# Minibinder mutations against a Trueperella TetR family regulator

The target is a bacterial regulatory protein of the TetR family from Trueperella.

Target sequence: MEMNNDPRYVRVRGQLCDAARRLALTKPADSITVAELTREAGVSRTTFYQHGDSPAQFVADMVVDVLQPYLDELIDAVATPNENYLLRWRETYVRMLTELREHREFLSALFAPNQPVVVGHITRRLALIFDAYVDEFTSHLREETVSNLWTAMATTQQVYNLIAVLVAWLGTDMKESPDVVVNTYLSLAPPWQLARFQDDGTVSLRRLRAISDIAAGARGRKL

Starting binder: MLRILERIARLIPGKGAKRDIAFLYKFERKRLARFLRRVRERRRRRSSSSSSSSSEEEEERDAATLRYFEQALPALEEAYREVVARHQ

Predicted structure:
Amino acid sequence: MEMNNDPRYVRVRGQLCDAARRLALTKPADSITVAELTREAGVSRTTFYQHGDSPAQFVADMVVDVLQPYLDELIDAVATPNENYLLRWRETYVRMLTELREHREFLSALFAPNQPVVVGHITRRLALIFDAYVDEFTSHLREETVSNLWTAMATTQQVYNLIAVLVAWLGTDMKESPDVVVNTYLSLAPPWQLARFQDDGTVSLRRLRAISDIAAGARGRKL
Amino acid sequence: MLRILERIARLIPGKGAKRDIAFLYKFERKRLARFLRRVRERRRRRSSSSSSSSSEEEEERDAATLRYFEQALPALEEAYREVVARHQ
Repeated sequence: MEMNNDPRYVRVRGQLCDAARRLALTKPADSITVAELTREAGVSRTTFYQHGDSPAQFVADMVVDVLQPYLDELIDAVATPNENYLLRWRETYVRMLTELREHREFLSALFAPNQPVVVGHITRRLALIFDAYVDEFTSHLREETVSNLWTAMATTQQVYNLIAVLVAWLGTDMKESPDVVVNTYLSLAPPWQLARFQDDGTVSLRRLRAISDIAAGARGRKL
Repeated sequence: MLRILERIARLIPGKGAKRDIAFLYKFERKRLARFLRRVRERRRRRSSSSSSSSSEEEEERDAATLRYFEQALPALEEAYREVVARHQ
């Protein structure tokens, strides 16, 4: 079923996106009604419901759509990793932030002030995507496994790290270059994200376990 | 294959679950398509160069992978339809 490739569907979605963007610049995105959005876009309510469940969800999907190609590329990078993985990750993230800066006014309307319903939808969608990213990463662990809790925390961490980057950068009116923003993030990134892949495409978390073992041994000696 | 079904099963039931399921299915089908495209490209490159015994093993694995997913896709789509129906 290829409704998304139908020229009418694509045209109508464009009308809805343009309308949603205009409305979000003039009122809180959480407050946009179906009636307002459909009137502004020149489409029926029935037509709108083919594209989304609510205006807030539709606006959230607009943001995720901007991010999706770059997030797909990050997942592809971790699916076929090599020793240049972190460089590829960095370069993709820089391009993603460059694209996001082109939407600064729109993003500011959603995050400053915070629109909790829209942002909730964004984080829910991002969690589905980052779950795949973390799943791909763990599939490359050499003779290691991680708990379901570890996976859940790693996924949640990635979602909210992206939000934190965006909110902090918007707070400076996005004055820093994307390169500076990514470098700043990498200085705060969790240790597993900075782990180095081998040429055979495997990765190990043993460095982190070795640190924990040293700390546990030191604690035991003091007892 | 099993990972796609596991990811769908982990979705929280509730309002909007149907769109979450649809999003996840579409997203995972795109990931699978990209994976299979990489396998096909690898086979194409291999067939244009000199063969070796390790190359034959790689070709056998790649061919088996493509056959497996070609046979498994109808079952995946049926499982997806069952999950969607339950959230009606």

All structures and effects on binding here are computational predictions, not measurements.

## E28D

With E28D, predicted binding is greatly diminished, and the starting design remains the incumbent. E28, on binder helix 2, only grazes target A132, yet the variant cannot be placed reliably on the target. Aspartate keeps the charge but is shorter and less favorable in a helix, which may matter; the contacts alone do not explain the loss.

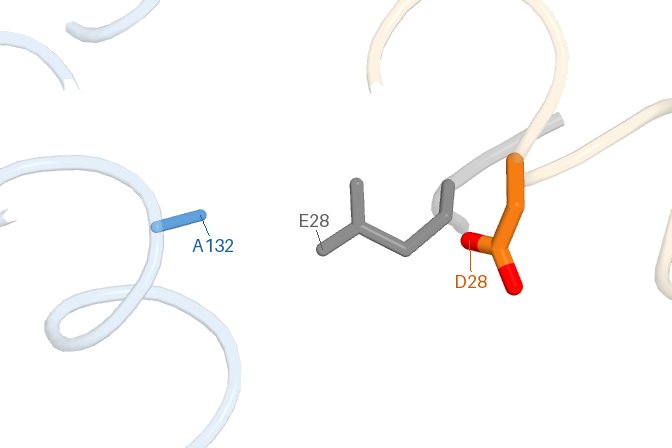
E28D is shown near target A132, with the old side chain gray, the new one orange and the target blue. Throughout, dashed lines are the polar contacts of just the one model drawn; some don't hold up in repeat predictions, and the text doesn't count them.

## R19K and R31Y

If R19K and R31Y are introduced, binding is predicted to weaken. On binder helix 2, R19 hydrogen bonds to the backbone of target Y49 and G52 and forms a salt bridge with target D53. Binder R31 rests against target A132 and pairs with target E136. Lysine has fewer hydrogen bond donors than arginine, and tyrosine is uncharged, so either mutation could contribute. The variant's pose is uncertain.

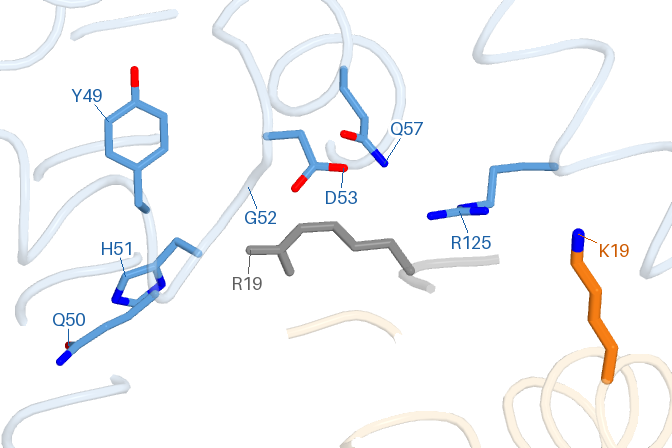
R19K is overlaid on the earlier pose near target Y49, G52 and D53.

## R3D, R10M and E28P

Once R3D, R10M and E28P are made, the binder is expected to hold the target far more loosely. On binder helix 1, R3 forms a salt bridge with target D135, while R10 brushes target D131. Aspartate may be repelled by this acidic patch, methionine removes another positive charge, and proline may distort helix 2. No dependable pose emerges, and the three effects cannot be separated.

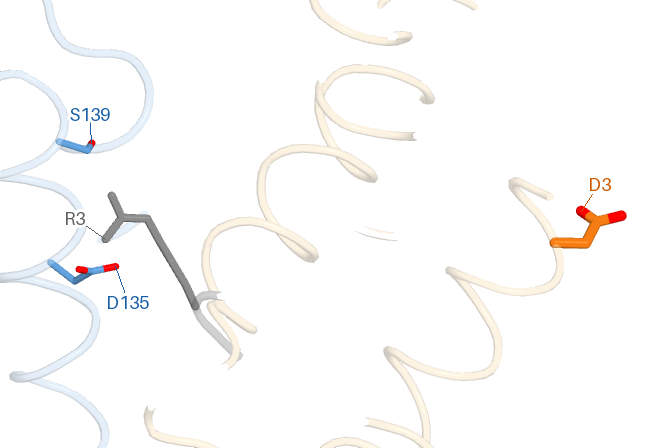
R3D is overlaid on the earlier pose beside target D135 and S139.

## R31L

Relative to the incumbent, R31L is predicted to be highly detrimental to binding. Leucine could in principle cover target A132 as binder R31 does, but it cannot form the salt bridge with target E136. Although the new contacts are unresolved, this single mutation suggests that the position needs arginine's charge or reach.

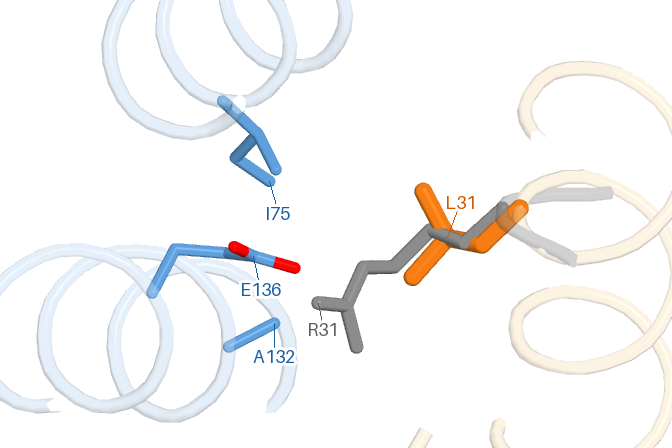
R31L is overlaid on the earlier pose among target I75, A132 and E136.

## D20W

D20W makes modelled binding much weaker. D20, on binder helix 2, forms salt bridges with target R124 and R125. Tryptophan puts a bulky, neutral ring where those arginines meet a small acid. Lost charge pairing, perhaps with crowding, plausibly explains why the variant finds no clear placement.

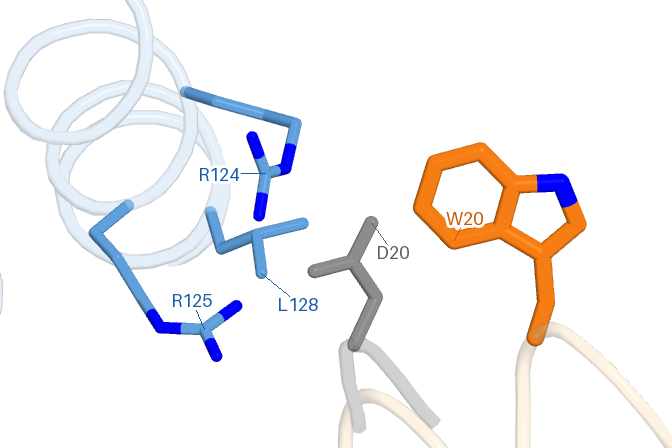
D20W is overlaid on the earlier pose near target R124, R125 and L128.

## A17G

With A17G, predicted binding is enhanced, and this variant becomes the incumbent. Neither alanine nor glycine at this position in binder helix 2 touches the target consistently, so direct contacts do not explain the gain. Glycine's backbone freedom may let the helix settle differently.

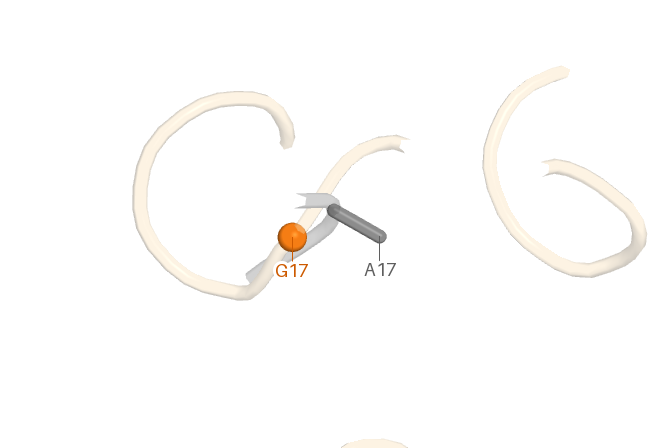
A17G is shown with no target residue close enough to draw.

## L11V and R34E

If L11V and R34E are added, computed binding weakens sharply, leaving no reliable pose. L11, on binder helix 1, lightly touches target L128. R34, on binder helix 2, lies against target D72 and D76 and forms salt bridges with both. Glutamate would face these acids with a like charge, a plausible cause, though valine's poorer fit to helices could also contribute.

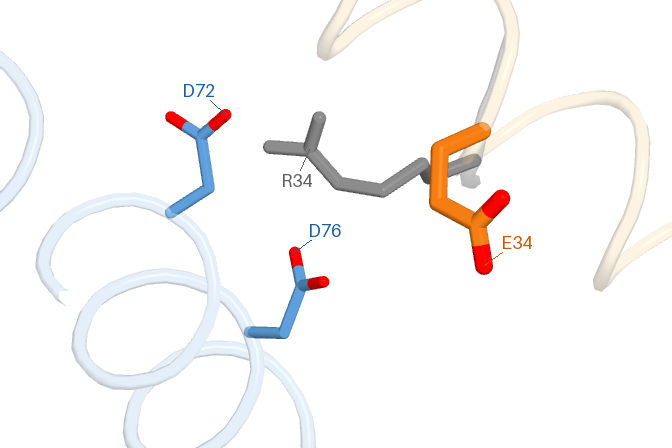
R34E is overlaid on the earlier pose opposite target D72 and D76.

## F27L, E28P and R34Y

Once it carries F27L, E28P and R34Y, the binder is predicted to bind far more loosely. In the incumbent, F27 on helix 2 sits against target I75, I129 and A132. Leucine keeps that position hydrophobic, whereas tyrosine removes the charge facing target D72 and D76, and proline may kink the helix. The pose is unresolved, and no single mutation can be blamed.

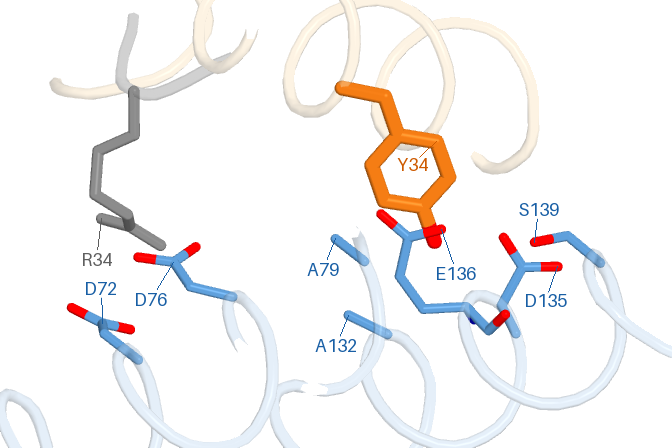
R34Y is overlaid on the earlier pose with target D72, D76 and A79.

## R7L, R31G and R34H

Together, R7L, R31G and R34H are expected to be strongly detrimental relative to the incumbent. R7, on binder helix 1, pairs with target D131 and D135; binder R31 pairs with target E136, and binder R34 with target D72 and D76. The replacements are all largely uncharged, and the variant has no trustworthy placement. Lost charge pairing is a likely reason, and glycine may also loosen helix 2.

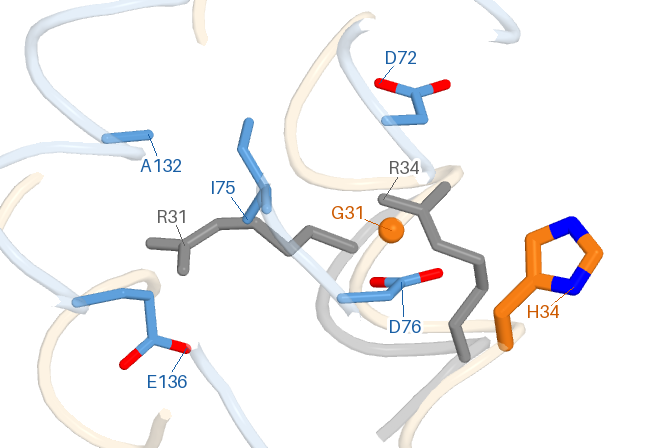
R34H and R31G are overlaid on the earlier pose near target D72, D76, A132 and E136.

## L24Y

L24Y makes predicted binding much weaker. L24, on binder helix 2, has only a glancing contact with target L128, which does not explain so large a loss. The bigger, more polar tyrosine might crowd the interface or disturb the binder's fold, but the modelled complex is too uncertain to tell.

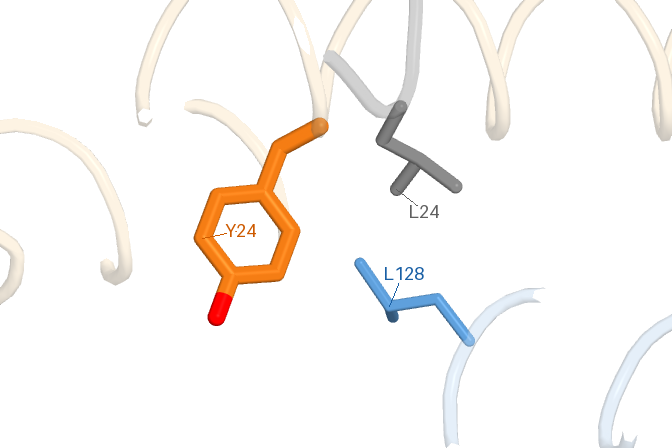
L24Y is shown beside target L128.

## P13E, G14S and K30R

With P13E, G14S and K30R, computed binding is enhanced, and all three join A17G in the incumbent. K30, on binder helix 2, pairs with target D72 in the starting design but has no steady contact after A17G. Arginine restores that salt bridge and both touches and hydrogen bonds to target Q68, while binder R19 gains contact with target H51.

Binder positions 13, in helix 1, and 14, in the following loop, have no lasting target contact before or after. Arginine's broad guanidinium group therefore offers the most direct explanation, although this variant does not isolate it.

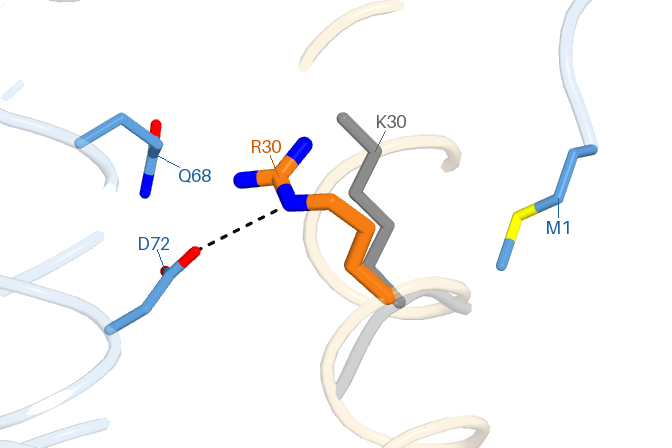
K30R is shown with target M1, Q68 and D72.

## R3D, F23V and R34Q

If R3D, F23V and R34Q are introduced, binding is expected to weaken greatly. F23, on binder helix 2, nestles among target V64, R125, L128 and I129, a mostly hydrophobic patch that valine may be too small to fill. The other mutations remove positive charges facing target D135, D72 and D76. Any of these changes could account for the lack of a convincing pose.

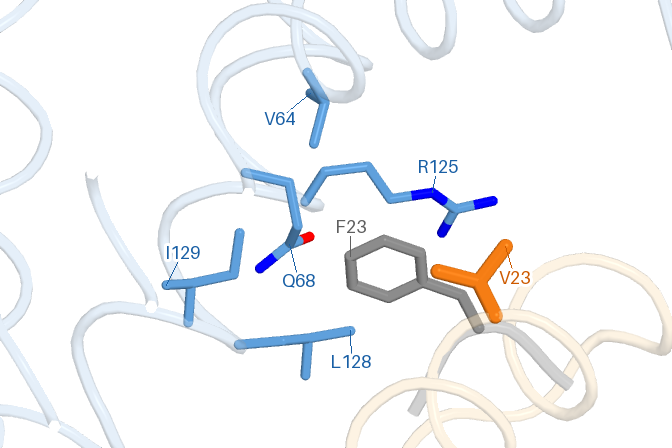
F23V is overlaid on the earlier pose among target V64, R125, L128 and I129.

## K26P and F27L

Once K26P and F27L are made, the modelled binder holds the target far more loosely, with no well-defined placement. Binder K26 only skims target N4, but proline there would break the backbone hydrogen bonding of helix 2. That is a plausible cause, though it cannot be separated here from shrinking the side chain facing target I75, I129 and A132.

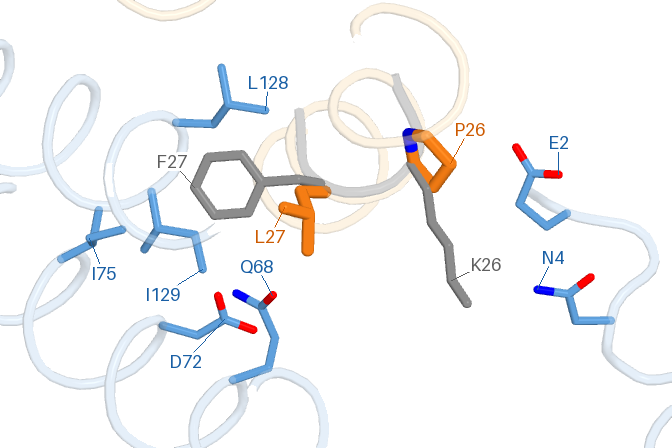
F27L and K26P are overlaid on the earlier pose near target N4, I75 and I129.

## F27Y and R30K

The pair F27Y and R30K is predicted to be detrimental relative to the incumbent. Binder Y27 gains hydrogen bonds to target D135, E136 and the A132 backbone, but loses contact with target I129. Binder K30 pairs with target D76 instead of engaging Q68 and D72. Binder R19, R31 and R34 also lose packing against target H51, A132 and D72, respectively. The new hydrogen bonds apparently do not repay these losses.

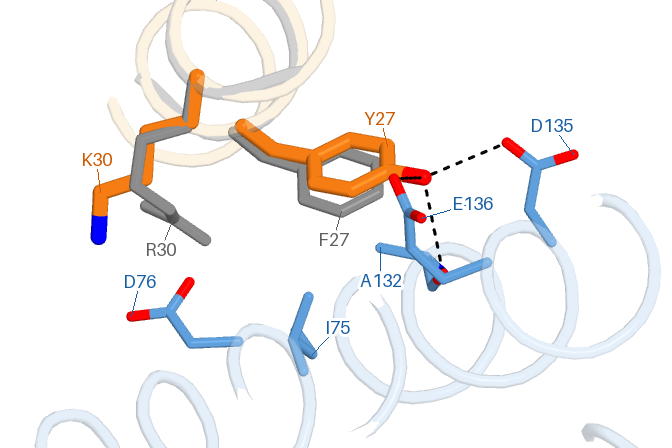
F27Y and R30K are shown near target D76, A132, D135 and E136, with the old binder overlaid on the new pose.

## F27L and E70Q

F27L and E70Q make predicted binding much stronger, and both enter the incumbent. Of the phenylalanine's target partners, binder L27 keeps only I129. Meanwhile, binder Y25, R30 and R31 gain packing against target M1, D72 and I75, respectively. Binder R10 and R34 lose their salt bridges to target D131 and D72, and binder R19 leaves target H51.

Position 70, on binder helix 3, makes no steady target contact in either form. The smaller leucine may let helix 2 seat better, but an indirect effect of E70Q cannot be excluded. Both earlier F27L variants also put a proline in helix 2, which may explain their different outcomes.

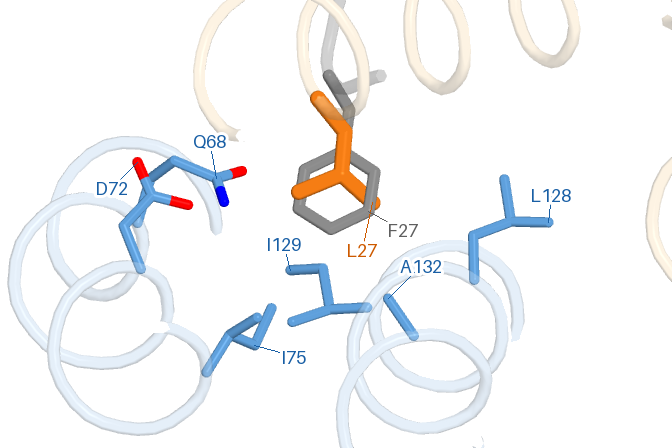
F27L is shown among target I75, L128, I129 and A132.

## D20K, K26R and Y80I

With D20K, K26R and Y80I, predicted binding is greatly diminished. Binder position 20 gives up its salt bridges with target R124 and R125 and places a positive charge near R124. Binder position 26 trades packing on target M3 for a faint touch of N4, and binder Y25 and position 80, on helix 3, lose target M1. A new hydrogen bond from binder R61 to the backbone of target D200 appears not to compensate. Losing the acid fits the D20W result, though the other mutations may contribute.

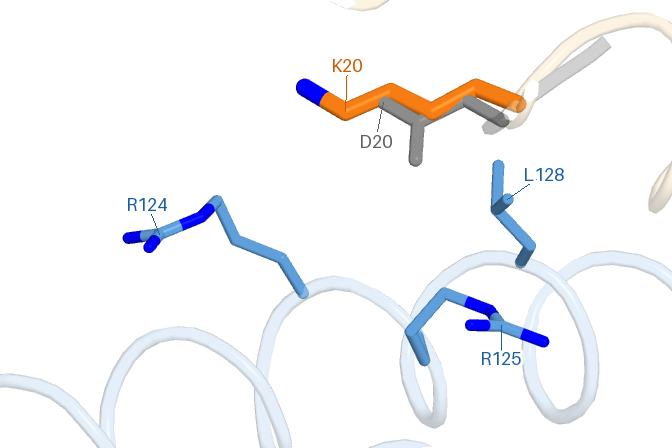
D20K is shown beside target R124, R125 and L128.

## P13E, G14S, A17G, F27L, K30R and E70Q combined

The best design carries these six mutations and is predicted, with a confidently modelled interface, to bind far better than the start.

Final binder: MLRILERIARLIESKGGKRDIAFLYKLERRRLARFLRRVRERRRRRSSSSSSSSSEEEEERDAATLRYFQQALPALEEAYREVVARHQ

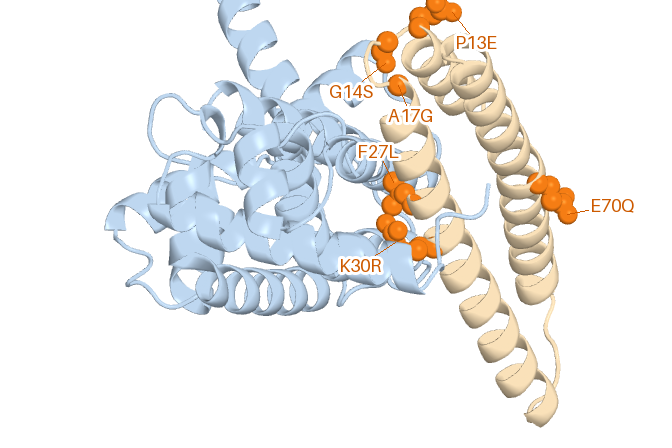
The final complex shows the target in pale blue and the binder in pale orange, with the mutated side chains as orange spheres.

The predictions favor a binder whose helix 2 presents a hydrophobic center flanked by matched charges. At the center, binder F23 covers target V64, L128 and I129, and position 27 does best as leucine, at least alongside Q70. Binder position 20 needs an acid facing target R124 and R125.

Arginines suit the target's acidic patches: binder R3 and R7 at target D131 and D135, binder R19 at target D53, binder R30 at target D72 and neighboring Q68, binder R31 at target E136, and binder R34 and R38 at target D76. Binder Y25, K26, E77 and Y80 add packing against target M1 and M3. Single mutations support D20, R31 and glycine at 17; the other assignments rest on contacts and combined mutations.

The predictions disfavor removing or reversing the paired charges, and variants with proline in helix 2 or valine at 23. Even lightly contacting positions call for care, since L24Y and E28D each carry a large predicted cost.